The target is the bacterial small ribosomal subunit protein bS18.

Target sequence: MKRDRRRSRRRVCSFCVDKVEHVDYKDVGKLRRYITERGKILPRRISGNCAKHQRQVTIAIKRARMIALLPYTAE

Starting nanobody, numbered sequentially along the chain: QVQLVESGGGLVQAGGSLRLSCTASGYTSGIGLMAWYRQAPGKERELVAAIGDETIIKYADSVKGRFTISRDNTKNTVSLQMDSLKPEDTAVYYCNAVREGDDDLDFRRFWGQGTQVTVSS

Structure prediction before any mutation:
């Protein structure tokens, strides 16, 4: 198959599509998409985020945890 | 650099109401979140409610339907209307403000001194 086999496994960075310049730690509903049920931050390969937005998501989640808007890992 | 002054605490009977108020002064531009926390004796401090610029972000499950957070950005004031108070709501209530920046180094939290709320049976 000449179709790039890795393309079917790659996700588009939804923050890039939405033209997000800065990931808001207060948007807990969106941030929850990037945390597992146990509270671990999804790795980039699973999230589909570009490197820039993955760093921003990680920072935003850590800020939300510090403020108690999101839980820390459950275990 | 940001000072927070709480008011409105006191003693009230169960089922009663109190309104807490907190005013921020100093360098208040860039405060993106204001919140109320509480700490009961022998317990860890917990978030009660948080409000962004105009959007309510969160209530603790234990206060939903009874407490209402509001914010007046022209006066840099956050308020907590506490209705149907229970003895379990007895705690020191702390005002909190978050000044936001573009990176981790500019993200700063500021705290008030706290105000006692005591709910008797």
């Amino acid at each position: 198959m000449k179709r790039d086999r890795r393309r079917s496994r790659r996700r588009v960075c939804s923050f890039c599509v939405d033209k997000v310049e800065h990931v808001d730690y207060k948007d807990v509903g969106k941030l929850r998409r990037y945390i597992t049920e146990r509270g671990k931050i999804l790795p980039r390969r699973i999230s589909g985020n570009c490197a820039k937005h993955q760093r921003q998501v990680t920072i935003a989640i850590k800020r939300a945890r510090m403020i108690a808007l999101l839980p820390y890992t459950a275990e | 650099q940001v000072q927070l002054v709480e008011s409105g605490g006191g003693l009230v009977q169960a089922g009663g109401s109190l309104r807490l108020s907190c005013t921020a002064s100093g360098y208040t531009s860039g405060i993106g979140l204001m919140a109320w926390y509480r700490q009961a004796p022998g317990k860890e401090r917990e978030l009660v409610a948080a409000i962004g610029d105009e959007t309510i972000i969160k209530y603790a499950d234990s206060v939903k339907g009874r407490f209402t957070i509001s914010r007046d950005n022209t006066k840099n004031t956050v308020s907590l209307q506490m209705d149907s108070l229970k003895p379990e709501d007895t705690a020191v209530y702390y005002c909190n403000a978050v000044r936001e920046g573009d990176d981790d180094l500019d993200f700063r939290r500021f705290w008030g001194q706290g105000t006692q709320v005591t709910v008797s049976s």

Every structure and outcome described here comes from computation, not measurement.

The first design puts phenylalanine in place of Leu33, in the nanobody's CDR1, and the change is computed to be strongly unfavorable. Leucine rests against the target's Tyr25 and Lys26, whereas with phenylalanine the nanobody cannot be placed reliably on the target. Both side chains are hydrophobic, so the problem may be the fit of a larger, rigid ring. The starting design remains the running best.

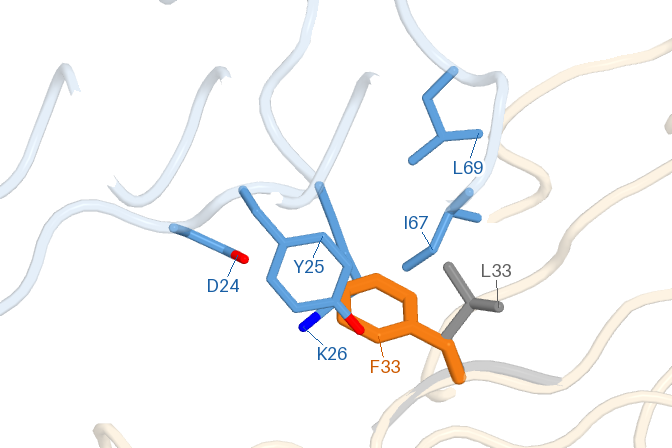
Phenylalanine (orange) in place of Leu33 (gray), overlaid on the earlier pose, with target residues including Tyr25, Lys26 and Ile67 in blue. The close-ups each come from a single predicted structure, whose polar contacts are dashed; the text goes by what most predictions agree on, which may be fewer bonds.

With lysine in place of Gly32, also in CDR1, the nanobody is expected to be a much weaker binder. The glycine only grazes the target's Lys26, and no dependable complex emerges once it is replaced. A long, positive side chain might repel that lysine, or the loop may need glycine's backbone freedom.

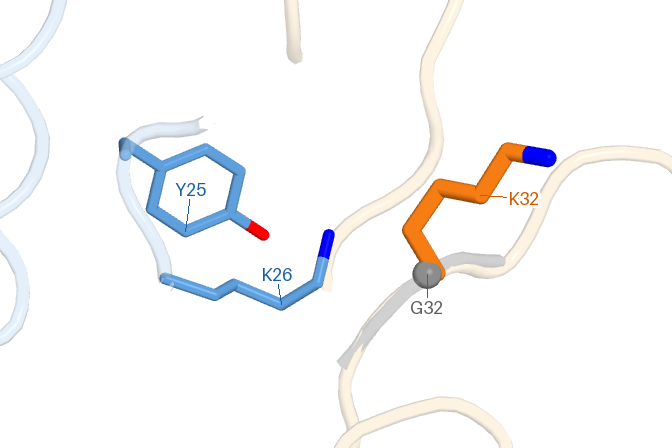
Lysine in place of Gly32, overlaid on the earlier pose beside the target's Tyr25 and Lys26.

Threonine in place of Leu33 is computed to be highly unfavorable. Leucine's packing against the target's Tyr25 and Lys26 gives way to an uncertain binding mode. Threonine is shorter, more polar and branched near the backbone, so it probably cannot cover the same nonpolar surfaces.

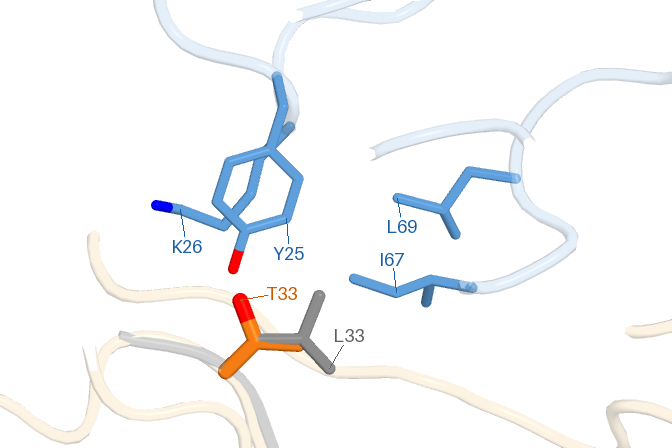
Threonine in place of Leu33, set on the earlier pose with the target's Tyr25, Lys26, Ile67 and Leu69.

In CDR2, valine in place of Lys58 gives what is expected to be a far weaker binder. The lysine hydrogen-bonds to the backbone of the target's Ala68 and lies against its Leu69, while the valine design has no trustworthy placement. Valine's short side chain cannot donate a hydrogen bond, which may cost the nanobody its hold on this target loop.

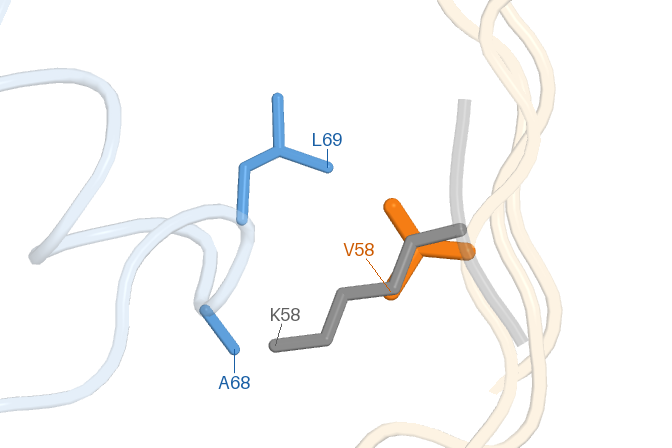
Valine in place of Lys58, near the target's Ala68 and Leu69.

Isoleucine in place of Arg109, in CDR3, is computed to be about neutral. Arginine packs against the target's Met66 and hydrogen-bonds to its backbone. Isoleucine gives up that bond but touches both Met66 and Ile67 on the target helix. Meanwhile, the nanobody's Leu33 gains contact with Ile67 and its Phe107 loses it. These gains and losses seem to cancel, and Arg109 stays.

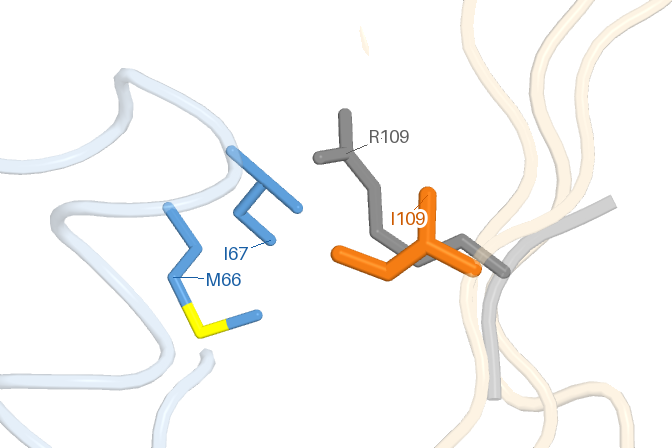
Isoleucine in place of Arg109, beside the target's Met66 and Ile67.

A design with leucine in place of Gly52, in CDR2, is expected to bind much more weakly. Glycine sits at the very edge of contact with the target's Lys26, and with leucine the two proteins find no convincing arrangement. There may simply be no room here for a bulky side chain.

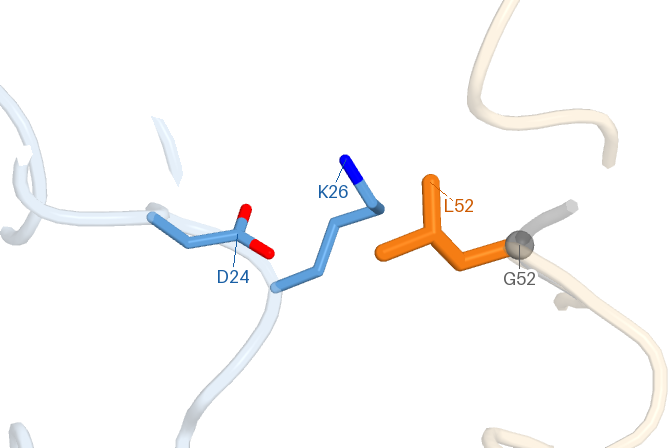
Leucine in place of Gly52, overlaid on the earlier pose near the target's Asp24 and Lys26.

Methionine in place of Glu100, in CDR3, is computed to be very unfavorable. Glutamate hydrogen-bonds to the target's Tyr25, packs against it and forms a salt bridge with the neighboring Lys26. Methionine has similar reach but no charge and little capacity for hydrogen bonding, a likely reason why this design lacks a well-defined complex.

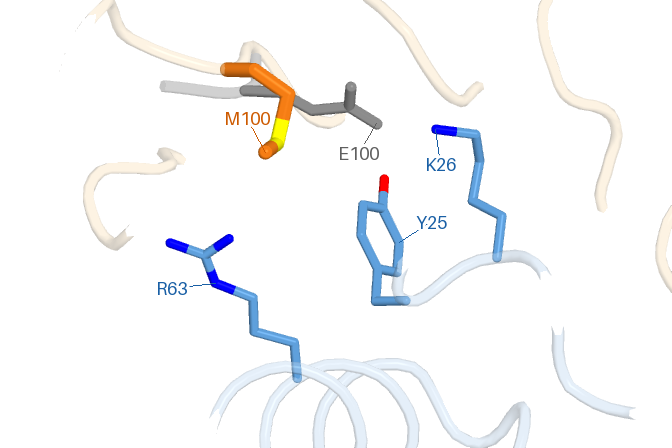
Methionine in place of Glu100, set on the earlier pose with the target's Tyr25, Lys26 and Arg63.

Predicted binding is essentially unchanged with asparagine in place of Asp104, in CDR3. Aspartate forms a salt bridge with the target's Arg63, and asparagine hydrogen-bonds to that arginine through both its backbone and its side chain. Neutral polar contacts can apparently stand in for the charge pair here. The change is not kept.

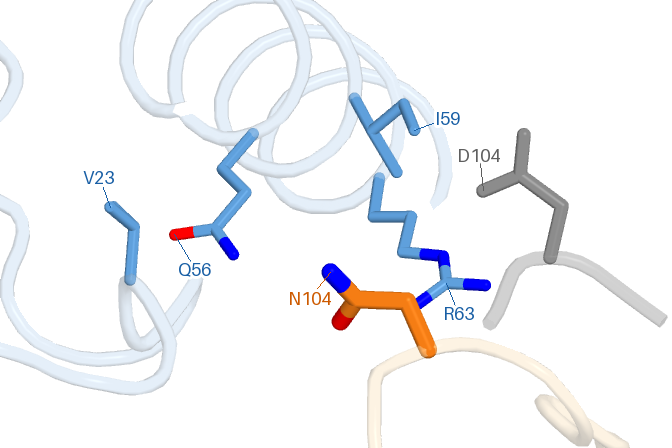
Asparagine in place of Asp104, with the old binder overlaid on the new pose near the target's Val23, Gln56, Ile59 and Arg63.

Next comes tyrosine in place of Gly101, in CDR3, a change computed to be strongly unfavorable. The glycine has no lasting contact with the target, yet the tyrosine design cannot be positioned with confidence. The contacts do not explain this, though the loop may need glycine to take a shape that presents the adjacent Glu100.

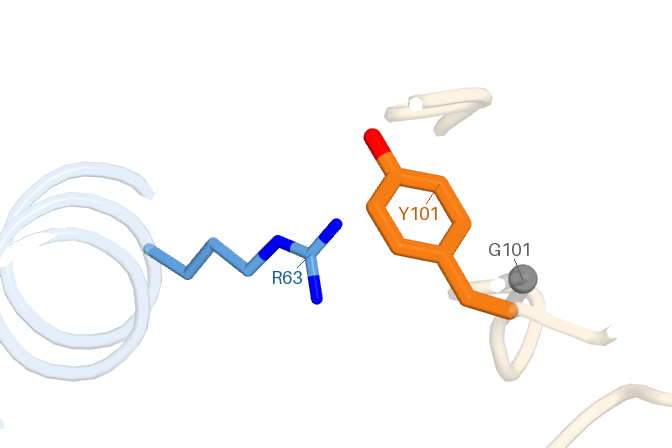
Tyrosine in place of Gly101, overlaid on the earlier pose with the target's Arg63.

With asparagine in place of Asp102, the nanobody is expected to bind about as well as the running best. This CDR3 aspartate only brushes the target's His22, and asparagine makes no persistent contact. The charge seems to contribute little, and Asp102 is retained.

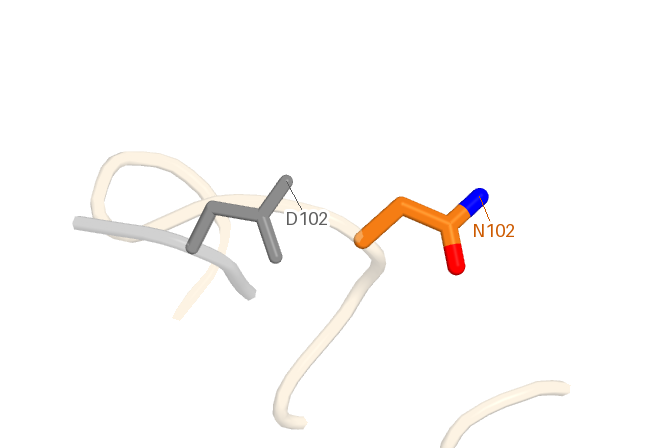
Asparagine in place of Asp102, with the old binder overlaid on the new pose and no target residue near enough to show.

Serine in place of Leu33 is expected to make a much weaker binder. Where leucine leans on the target's Tyr25 and Lys26, the small, polar serine leaves the complex unresolved. Since phenylalanine and threonine also fare badly, this position appears to need both leucine's hydrophobic character and something close to its size and shape.

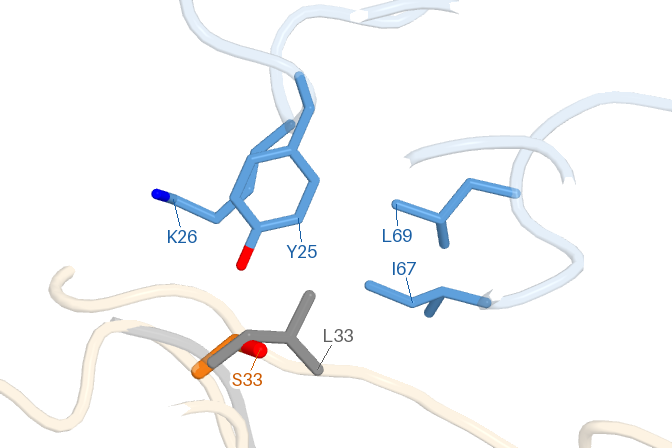
Serine in place of Leu33, set on the earlier pose among the target's Tyr25, Lys26, Ile67 and Leu69.

Putting aspartate in place of Phe107, in CDR3, is computed to be highly unfavorable. The ring nestles against the target's Tyr25, Arg63 and Ile67, and without it no reliable binding mode appears. Aspartate could in principle pair with the arginine, but it removes a broad packing surface and probably forces a charge into largely nonpolar surroundings.

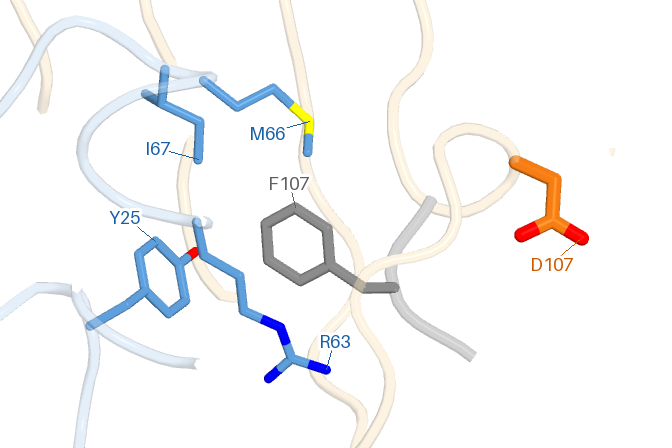
Aspartate in place of Phe107, overlaid on the earlier pose with the target's Tyr25, Arg63, Met66 and Ile67.

The design carrying phenylalanine in place of Ile57, in CDR2, is expected to be a weaker binder. Isoleucine contacts the target's Leu69, while the ring meets its Lys26 instead. Elsewhere, the nanobody's Leu33 loses the target's Tyr25, and its Phe107 loses the target's Ile67. The larger side chain may shift the interface enough to loosen packing beyond its own position.

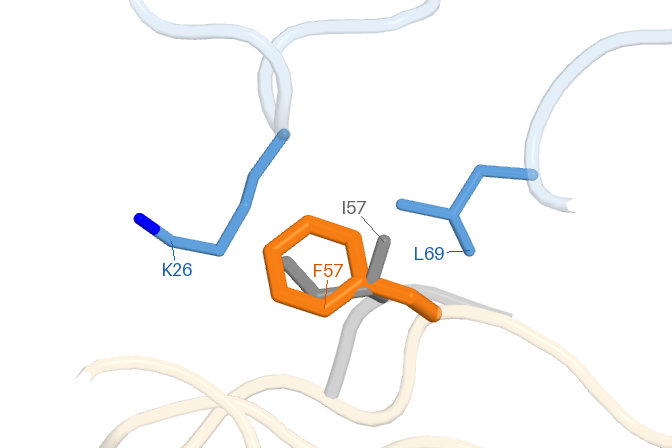
Phenylalanine in place of Ile57, with the target's Lys26 and Leu69.

Glutamine in place of Asp104 is computed to be favorable. The salt bridge to the target's Arg63 disappears, but glutamine hydrogen-bonds to that arginine through its own backbone and packs against the target's Asp24. The nanobody's Phe107 loses contact with the target's Ile67. Because asparagine makes little difference here, the gain probably owes more to glutamine's extra length than to removing the charge. This design becomes the running best.

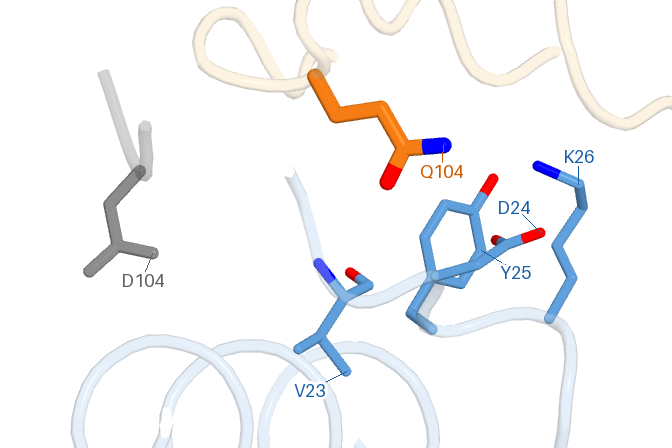
Glutamine in place of Asp104, with the old binder overlaid on the new pose beside the target's Val23, Asp24, Tyr25 and Lys26.

Methionine in place of Glu100, now alongside Gln104, is computed to be strongly unfavorable. In the running best, glutamate still holds the target's Tyr25 and Lys26, and replacing it again leaves the nanobody's placement in doubt. Gln104 does not appear to make up for that hydrogen bond and salt bridge.

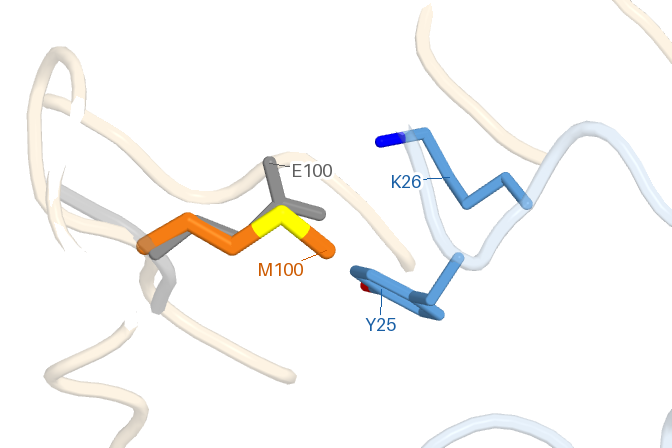
Methionine in place of Glu100, overlaid on the earlier pose next to the target's Tyr25 and Lys26.

With leucine in place of Ile57, the nanobody is expected to be a stronger binder. In the running best, isoleucine touches both Lys26 and Leu69 of the target, and leucine keeps the same partners. The new contact lies elsewhere, a hydrogen bond from the nanobody's Gln104 to the backbone of the target's Tyr25. Moving the side chain's branch point, without adding phenylalanine's bulk, may let the surfaces settle together better. Leu57 joins Gln104 in the running best.

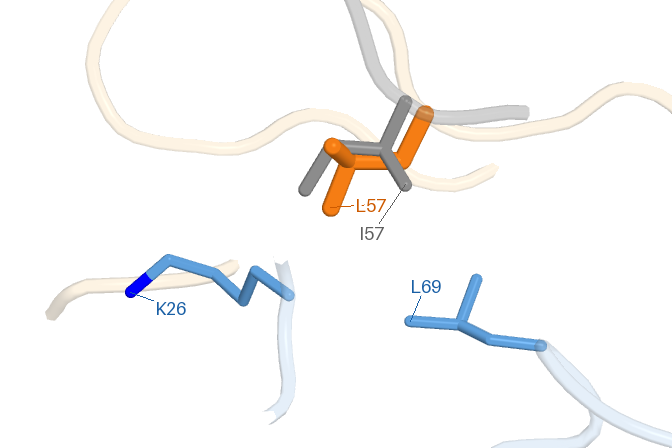
Leucine in place of Ile57, with the target's Lys26 and Leu69.

Tryptophan in place of Glu100 yields a design expected to bind far more weakly. Glutamate's contacts with the target's Tyr25 and Lys26 give way to a complex too uncertain to interpret. Tryptophan offers ample packing surface but, like methionine, cannot form the salt bridge, which suggests that the carboxylate matters. Glu100 stays.

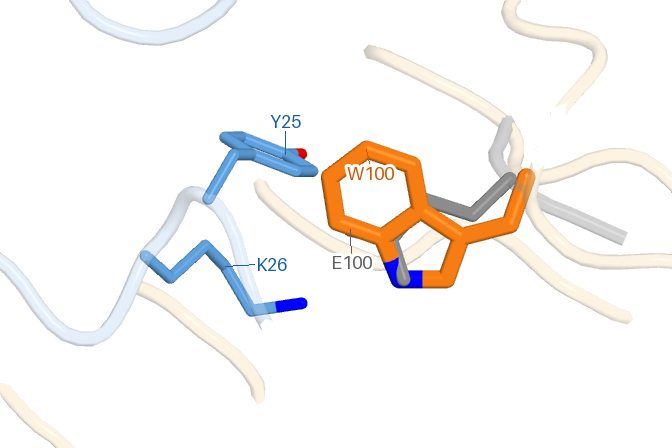
Tryptophan in place of Glu100, set on the earlier pose beside the target's Tyr25 and Lys26.

The best design overall carries leucine in place of Ile57 and glutamine in place of Asp104. It is expected to be a stronger binder than the starting nanobody, and its interface is predicted with moderate confidence.

Final sequence: QVQLVESGGGLVQAGGSLRLSCTASGYTSGIGLMAWYRQAPGKERELVAAIGDETILKYADSVKGRFTISRDNTKNTVSLQMDSLKPEDTAVYYCNAVREGDDQLDFRRFWGQGTQVTVSS

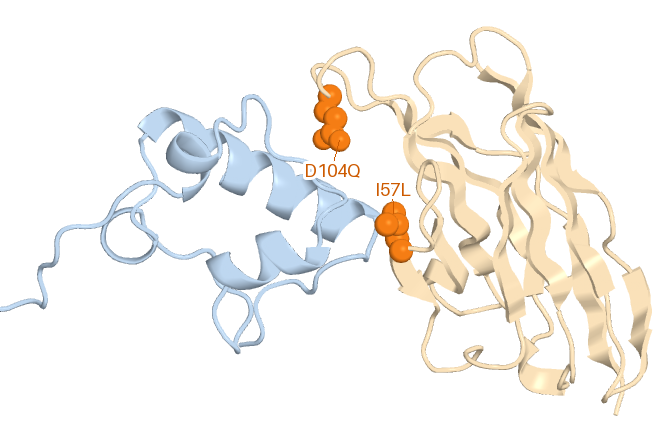
The final complex, with the target in pale blue, the nanobody in pale orange, and Leu57 and Gln104 as orange spheres.

Against this target, the predictions favor a binder that surrounds the loop residues Tyr25 and Lys26 while also holding the stretch from Arg63 to Leu69. On the nanobody, that means glutamate at position 100 for a hydrogen bond and a salt bridge, leucine at 33 for close hydrophobic packing, and a large nonpolar side chain such as phenylalanine at 107 to span the target's Tyr25 and the helix. Leucine is the best of the residues tried at 57. At 104, the preference is for the longer, neutral glutamine, which in the final design hydrogen-bonds to the target's Asp24, Tyr25 and Arg63.

The predictions also favor keeping the nanobody's Lys58, which bonds to the target's backbone. Its Arg109 does likewise, but isoleucine serves about equally there. The framework residues Tyr37 and Leu47 contact the target's Ile67 and Ala68 respectively, though their importance is untested. The changes to avoid are large side chains in place of Gly32, Gly52 or Gly101, phenylalanine at 33 or 57, small polar residues at 33, a short nonpolar residue at 58, hydrophobic replacements for Glu100, and a negative charge at 107.